# Mutating a nanobody against a phage XkdN-like protein

Target, phage XkdN-like protein: MLFEDEKDYIMRMVKEMVRVFFSLMLGKKYVSVELEDKNKYKVSGKPLKELLIMADNGEINEAENVVLSDIDYSNKNEVAAAALFYQYLSEKNDDFLMENNYSKEEVLDGIKQIIEKSGYSDLANIDGIL

Starting nanobody, numbered sequentially along its chain: QVQLVESGGGSVQAGGSLRLSCAASGNISGIWLYGWFRQGPGKEREGVASIIASDGGTYYTDSVKGRFTISQDNAKNTIYLQMNSLKPEDTAMYFCAGILDDEKSGDKDGGPDYWGRGTQVTVSS

Folding the sequences together gives this model.
């Protein structure tokens, strides 16, 4: 139907969380990770594009460890970069994630952690409503 | 063309309450989310509460959860922010914003599609 980028339940939930999160935290309209200018984002001292390339090469846990290693939660650019990283992973095929010792459930856990530590715990618990 | 007009701001002592209103008019059927934002002296603007227009789902920052309540009255096309137990750090210009449910980038700065002009809230100790 019209759900190609949203047919996965977890992917749809992550997108909703990121949309609301960008609206509240950044005052920014979020549409998709594909439309964002990834060159503008860094997190834990690394450009977001490099972290996405690591994930594409199957180094998903390694990329996540870098993302989470030194986030400055007072820096909205870093927090946004982390959220975009998890949105990007949510769009990966389940088989690709599993082959690289990762899962969609770990994507959801990761984005919830980012949102909660950013001071928006209410939003991190959206799945209790669905 | 959507217009958002805030009202209800003012001065109040700590512990007091205020209710802000945001009257929405124009082509509002496409709005996915209404939000309340605030900007204190020398601070960046921050979102404090939002409501999903279609299902009424609400979300709050941790600093206001339990003290502020966002709600909507669809008959009046009005979004409310009930602010209880106010603290001096709540002093700010408060803005209502609307975000369209489309795949376009929003305003010139990539923010919400529509902003009100704001209403001042001052909480004295």

All structures were generated by modelling, and the effects on binding were predicted from them rather than measured.

## CDR2 and the hydrophobic surface

The first step changed binder isoleucine 52 to threonine, tyrosine 59 to arginine and proline 112 to arginine. The predicted effect was strongly negative. Tyr59 had rested on target Val20, Leu123 and Ile126, and Pro112 on target Gly27. Charged arginines probably suited these nonpolar sites poorly, but the variant could not be placed reliably. The starting design remained the template.

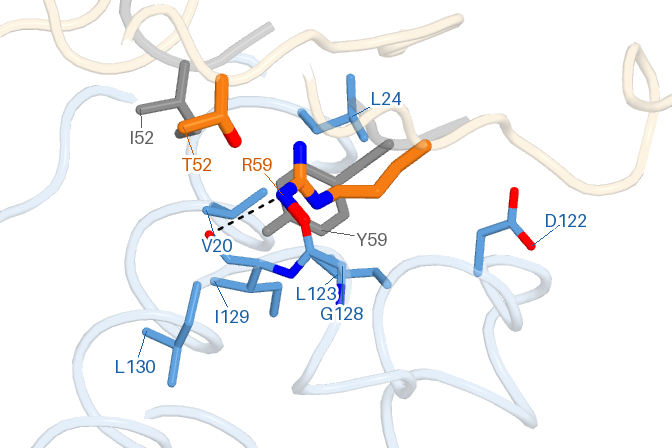
Tyrosine 59 to arginine and isoleucine 52 to threonine, with old side chains gray, new ones orange, and target residues including Val20 and Leu123 blue. Here and below, any dashes link polar atoms that lie close in one sampled model; the text counts only contacts that most of the models share.

Mutating isoleucine 52 to phenylalanine, threonine 58 to tryptophan and tyrosine 59 to valine was predicted to be tolerated without benefit, so the template stood. Phe52 met target Val20 and Ile129, while Val59 lay against target Leu24 and Leu123. These contacts may have offset the loss of the tyrosine ring.

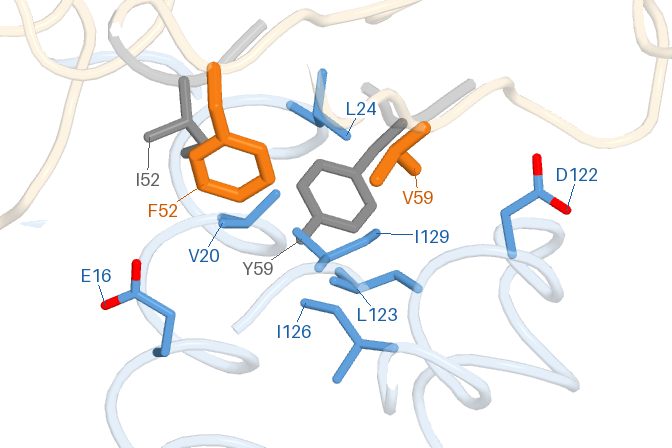
Tyrosine 59 to valine and isoleucine 52 to phenylalanine, with target Val20, Leu24, Leu123 and Ile129.

## CDR3 and target Lys29

With lysine 104 changed to glutamine and aspartate 113 to lysine, the nanobody was predicted to bind more weakly. Target Lys29 lost both its hydrogen bond with the Lys104 backbone and its salt bridge with Asp113. Reversing a charge beside that lysine was a plausible cause, and neither mutation was kept.

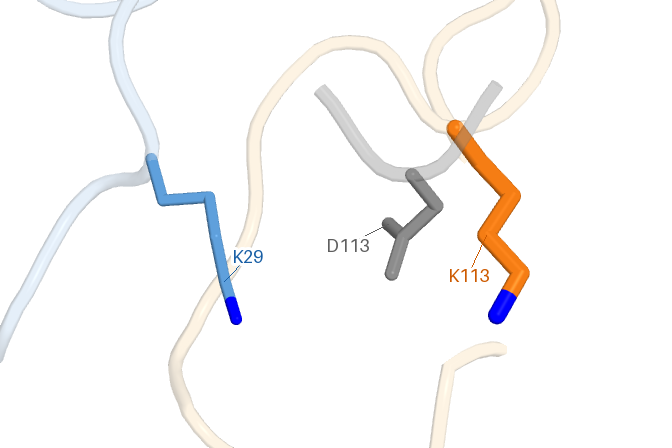
Aspartate 113 to lysine, with target Lys29.

Changing lysine 104 to tyrosine and glycine 106 to asparagine was expected to reduce affinity, leaving the template unchanged. Tyr104 found no lasting partner. Binder Ser105 and Asp107 now engaged target Lys29, but Gly110 lost its backbone bond to it and Asp101 its salt bridge to target Arg19, suggesting an unfavorable rearrangement of the loop.

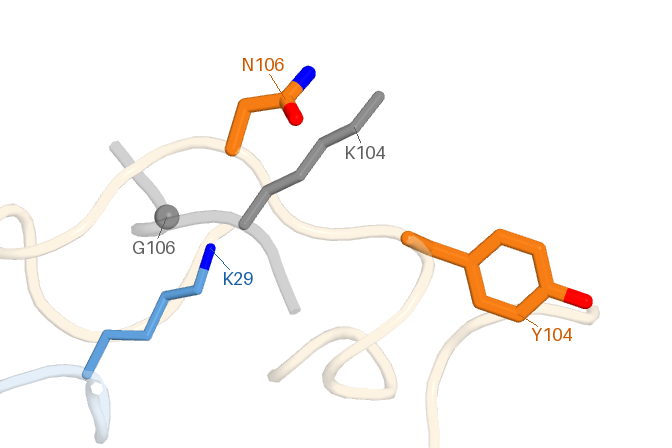
Lysine 104 to tyrosine and glycine 106 to asparagine, with target Lys29 and the old binder laid onto the new pose.

## The loops around target Arg19 to Leu24

The next step combined leucine 33 to phenylalanine, glycine 57 to tryptophan and lysine 104 to valine. It was predicted to be helpful, and the variant became the template. Whereas Leu33 had touched target Val20, Phe33 lay against target Ser23 and Leu24, perhaps covering the helix better with its broad ring. Neither Trp57 nor Val104 made a persistent contact, although their contributions could not be excluded.

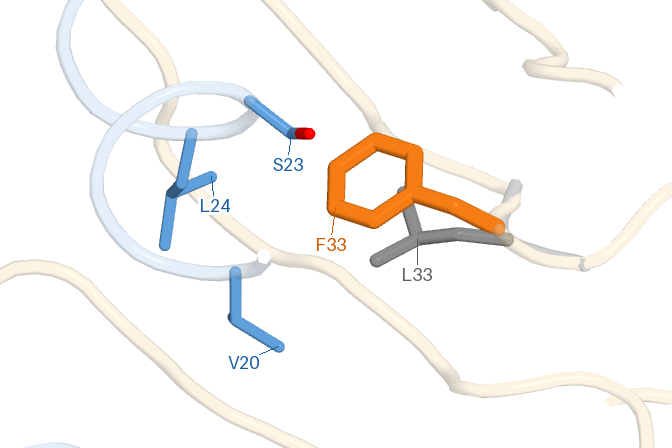
Leucine 33 to phenylalanine, with target Val20, Ser23 and Leu24.

Threonine 58 to lysine, leucine 100 to asparagine and aspartate 101 to phenylalanine were together predicted to be very damaging and were discarded. No dependable pose emerged. In this template the three original residues only grazed the target, so their contacts did not explain the loss.

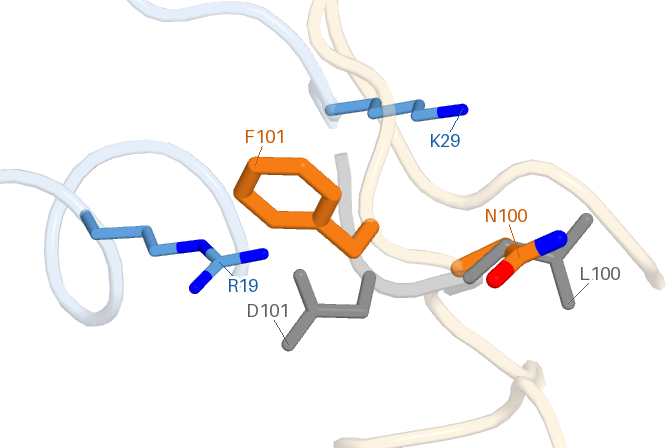
Aspartate 101 to phenylalanine and leucine 100 to asparagine, overlaid on the earlier pose with target Arg19 and Lys29.

Returning phenylalanine 33 to leucine while changing tryptophan 57 to serine had a negative predicted effect, and the template was retained. Leu33 went back to target Val20, giving up target Ser23 and Leu24, while position 57 still had no stable partner. This supported a role for the phenylalanine ring without isolating it.

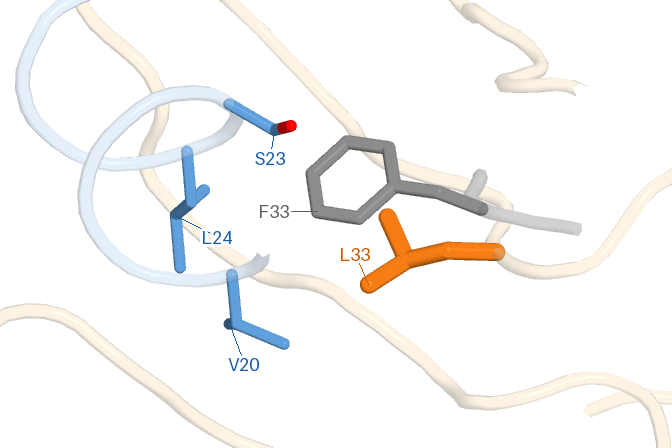
Phenylalanine 33 to leucine, with target Val20, Ser23 and Leu24.

A variant carrying serine 50 to tryptophan and aspartate 107 to asparagine was predicted to bind far more weakly and was set aside. Its position on the target was uncertain. Ser50 had sat at the edge of target Val20 and Leu24, where there was probably too little room for an indole ring.

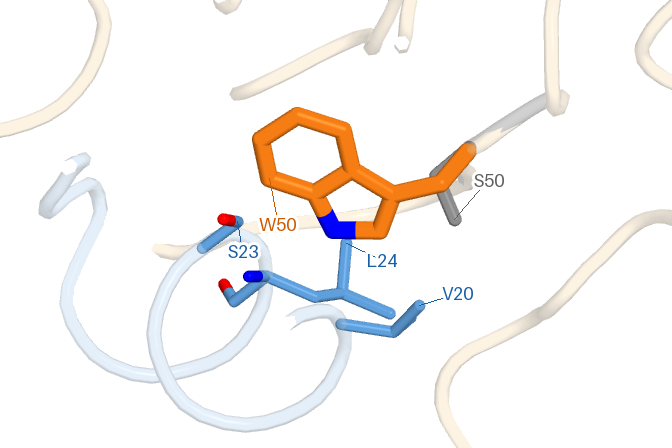
Serine 50 to tryptophan, overlaid on the earlier pose with target Val20, Ser23 and Leu24.

Mutating tryptophan 32 to tyrosine, aspartate 101 to leucine and serine 105 to proline was expected to reduce affinity sharply, so none was adopted. Trp32 had covered target Arg19 and Val20, with Asp101 near the same arginine. A smaller ring, a lost charge or a stiffer loop could each have mattered, but no reliable complex was available to distinguish them.

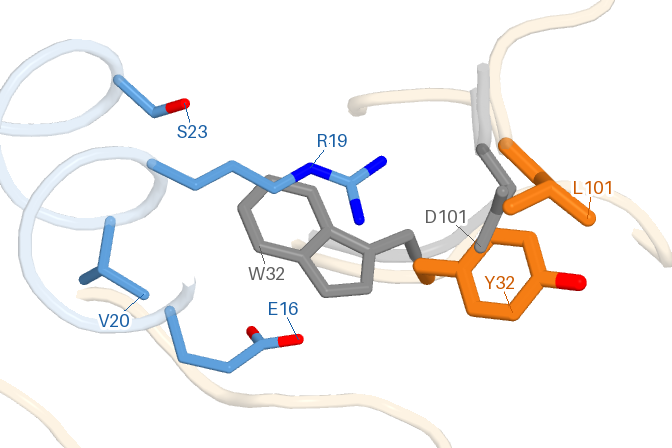
Tryptophan 32 to tyrosine and aspartate 101 to leucine, overlaid on the earlier pose with target Glu16, Arg19, Val20 and Ser23.

## The target's Gly27 to Lys29 loop and adjoining helix

Serine 105 to alanine and glycine 110 to asparagine were jointly predicted to be advantageous, and both entered the template. Unlike the serine, Ala105 settled against target Leu35, a suitable partner for its methyl group. Asn110 formed a backbone hydrogen bond with target Lys29, which Gly110 had only brushed in the preceding template. Either contact could have contributed.

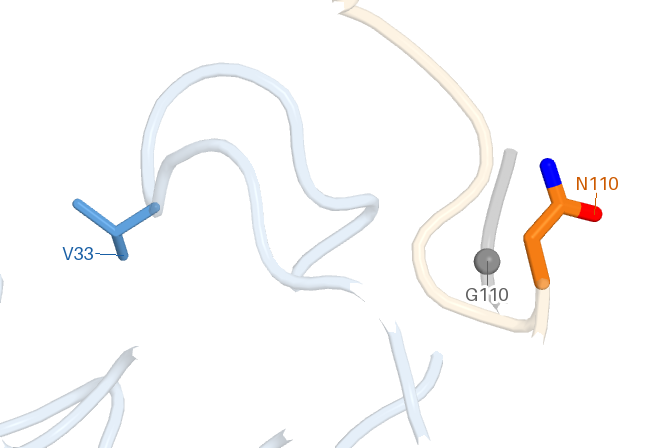
Glycine 110 to asparagine, with target Val33.

For glycine 106 to alanine, aspartate 109 to phenylalanine and proline 112 to arginine, the predicted effect was negative, and the template stood. Asp109 had paired with target Lys28 and Pro112 had rested on target Gly27, whereas none of the new residues held a contact. The pose shifted and Asp113 parted from target Lys29, so weaker charge pairing was a likely cause.

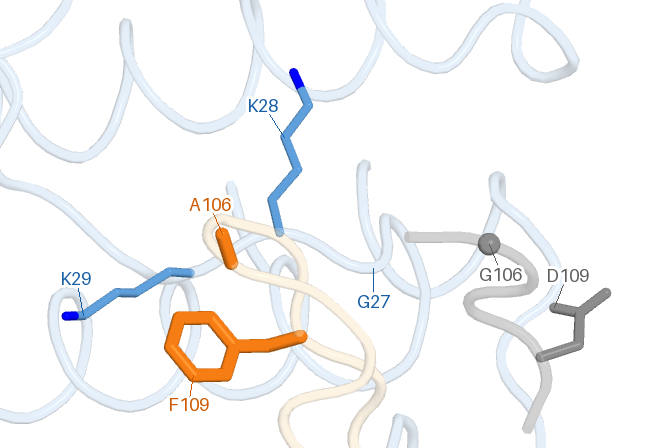
Aspartate 109 to phenylalanine and glycine 106 to alanine, with target Gly27, Lys28 and Lys29 and the old binder laid onto the new pose.

Changing phenylalanine 33 to leucine and leucine 100 to proline was predicted to be very harmful and was not carried forward. Leu33 touched target Val20 and Ser23 but not Leu24. Although Leu100 had hardly met the target, proline may have distorted CDR3, since Asp113 again lost its salt bridge to target Lys29.

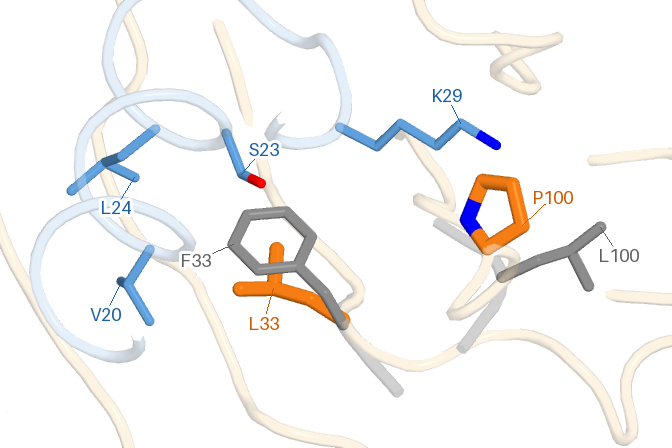
Phenylalanine 33 to leucine and leucine 100 to proline, with target Val20, Ser23, Leu24 and Lys29.

The following step introduced tyrosine 59 to isoleucine, aspartate 102 to valine and lysine 108 to threonine. Binding was predicted to be much weaker, and the variant was dropped. It adopted a different pose, with Ile59 against target Val20, Leu24 and Ile115. Valine could not replace the salt bridge between Asp102 and target Lys29, which may have helped fix the original orientation.

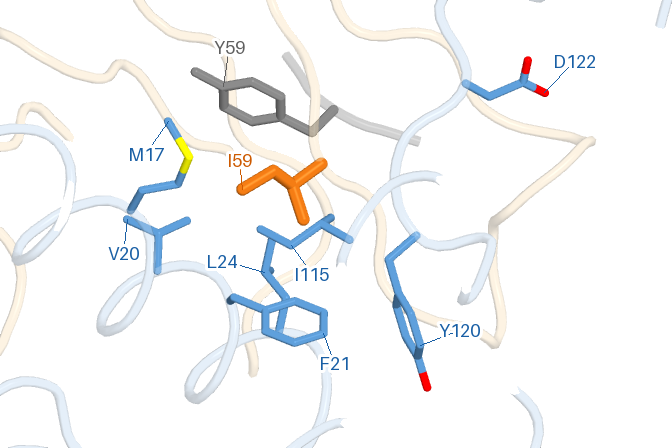
Tyrosine 59 to isoleucine, with target residues including Val20, Leu24 and Ile115.

## CDR2 and the target helices

Serine 50 to arginine, leucine 100 to methionine and aspartate 101 to asparagine had a strongly negative predicted effect and were rejected. In the template, Ser50 sat against target Leu24 and Asp101 formed a salt bridge with target Arg19. The variant had no well-defined pose, possibly because it crowded the first site and neutralized the second.

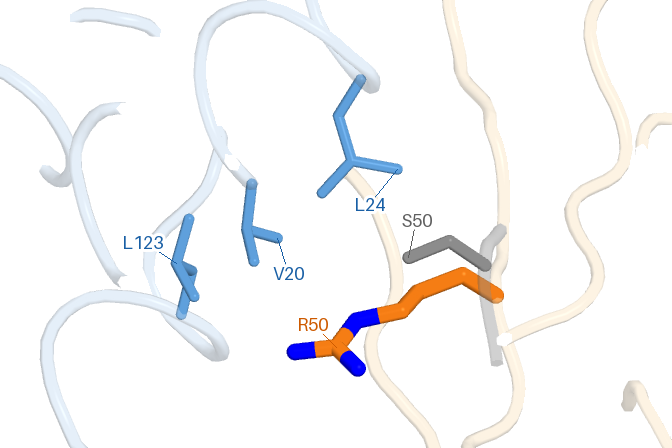
Serine 50 to arginine, with target Val20, Leu24 and Leu123.

Pairing serine 50 to tyrosine with aspartate 101 to glutamate was expected to reduce affinity greatly, and the template was kept. The complex could not be modelled with confidence. Because glutamate preserved the charge facing target Arg19, suspicion fell on the bulky ring beside target Leu24, although the longer acid might also have fitted poorly.

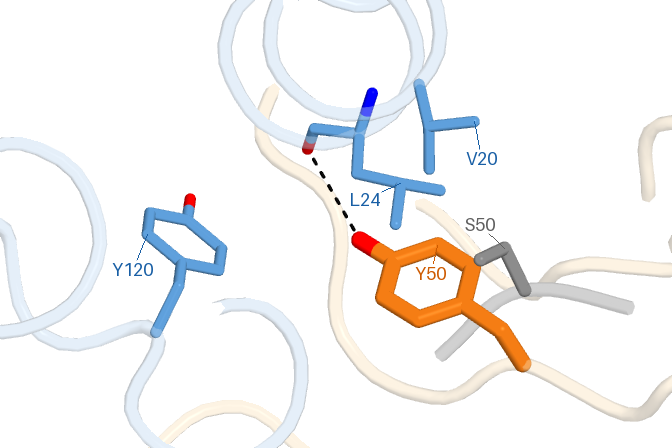
Serine 50 to tyrosine, with target Val20, Leu24 and Tyr120.

Mutating serine 50 to glutamate, threonine 58 to asparagine and aspartate 113 to leucine was predicted to be severely damaging, leaving the template as it was. No convincing pose was found. Plausible causes were a larger, charged residue beside nonpolar target Leu24 and the removal of an acidic partner for target Lys29.

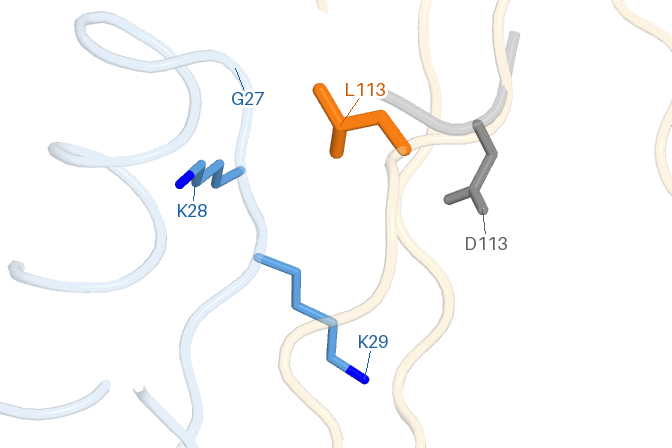
Aspartate 113 to leucine, with target Gly27, Lys28 and Lys29.

With aspartate 55 changed to leucine and tyrosine 59 to proline, the nanobody was predicted to bind far more tightly, and both mutations were kept. Asp55 had lacked a stable partner, whereas Leu55 reached target Ile129 and Leu130. Pro59 retained the tyrosine's contact with target Leu123 and gained target Leu24, but released target Val20, Asp122 and Ile126. Binder Ile52 and Trp57 now closed onto target Val20, with Trp57 also meeting target Leu123. Removing the tyrosine may have made room for the previously idle tryptophan, although the two mutations were not tested separately.

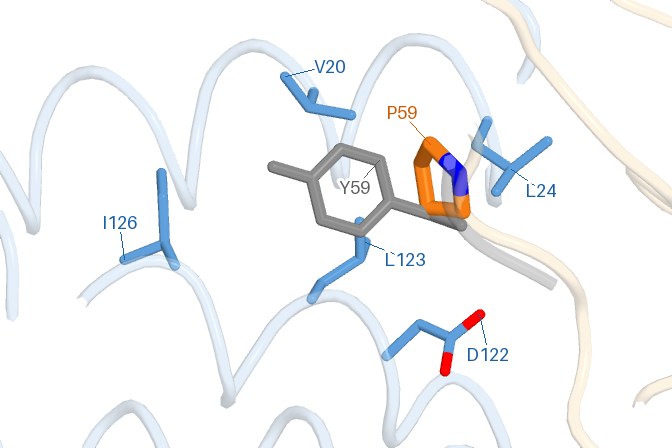
Tyrosine 59 to proline, with target Val20, Leu24, Asp122, Leu123 and Ile126.

## The interface as a whole

This variant was the best design overall, with a large predicted gain over the start: QVQLVESGGGSVQAGGSLRLSCAASGNISGIWFYGWFRQGPGKEREGVASIIASLGWTPYTDSVKGRFTISQDNAKNTIYLQMNSLKPEDTAMYFCAGILDDEVAGDKDNGPDYWGRGTQVTVSS

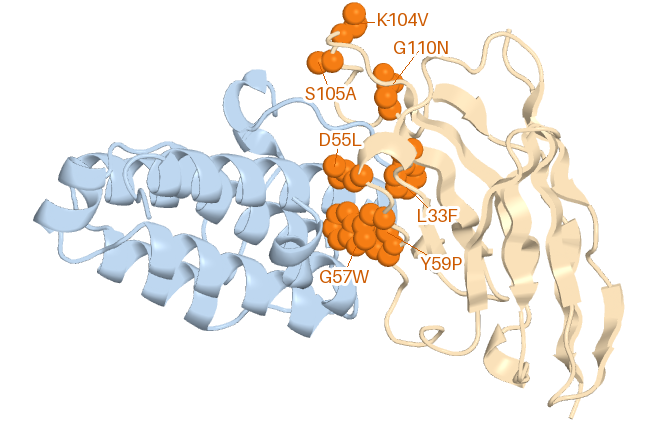
The final complex, with the target pale blue, the binder pale orange and side chains that differ from the start as orange spheres.

The predictions favored broad nonpolar coverage of the target helices. Aromatic Trp32 and Phe33 covered target Arg19, Val20, Ser23 and Leu24, while Ile52, Leu55, Trp57 and a compact Pro59 extended the packing toward target Leu123, Ile126, Ile129 and Leu130.

Around this core they favored complementary charges, with Asp101 facing target Arg19, and Asp102 and Asp113 facing target Lys29. Binder framework residues Tyr60, Thr61, Asp62 and Lys65 supplied polar contacts to the target's Gly119 to Asp122 segment, but were never varied.

The predictions disfavored variants that enlarged Ser50, replaced Pro112 with arginine, put proline at position 100 or removed any of those three CDR3 aspartates. Because every step combined mutations, these preferences for individual positions remained inferences.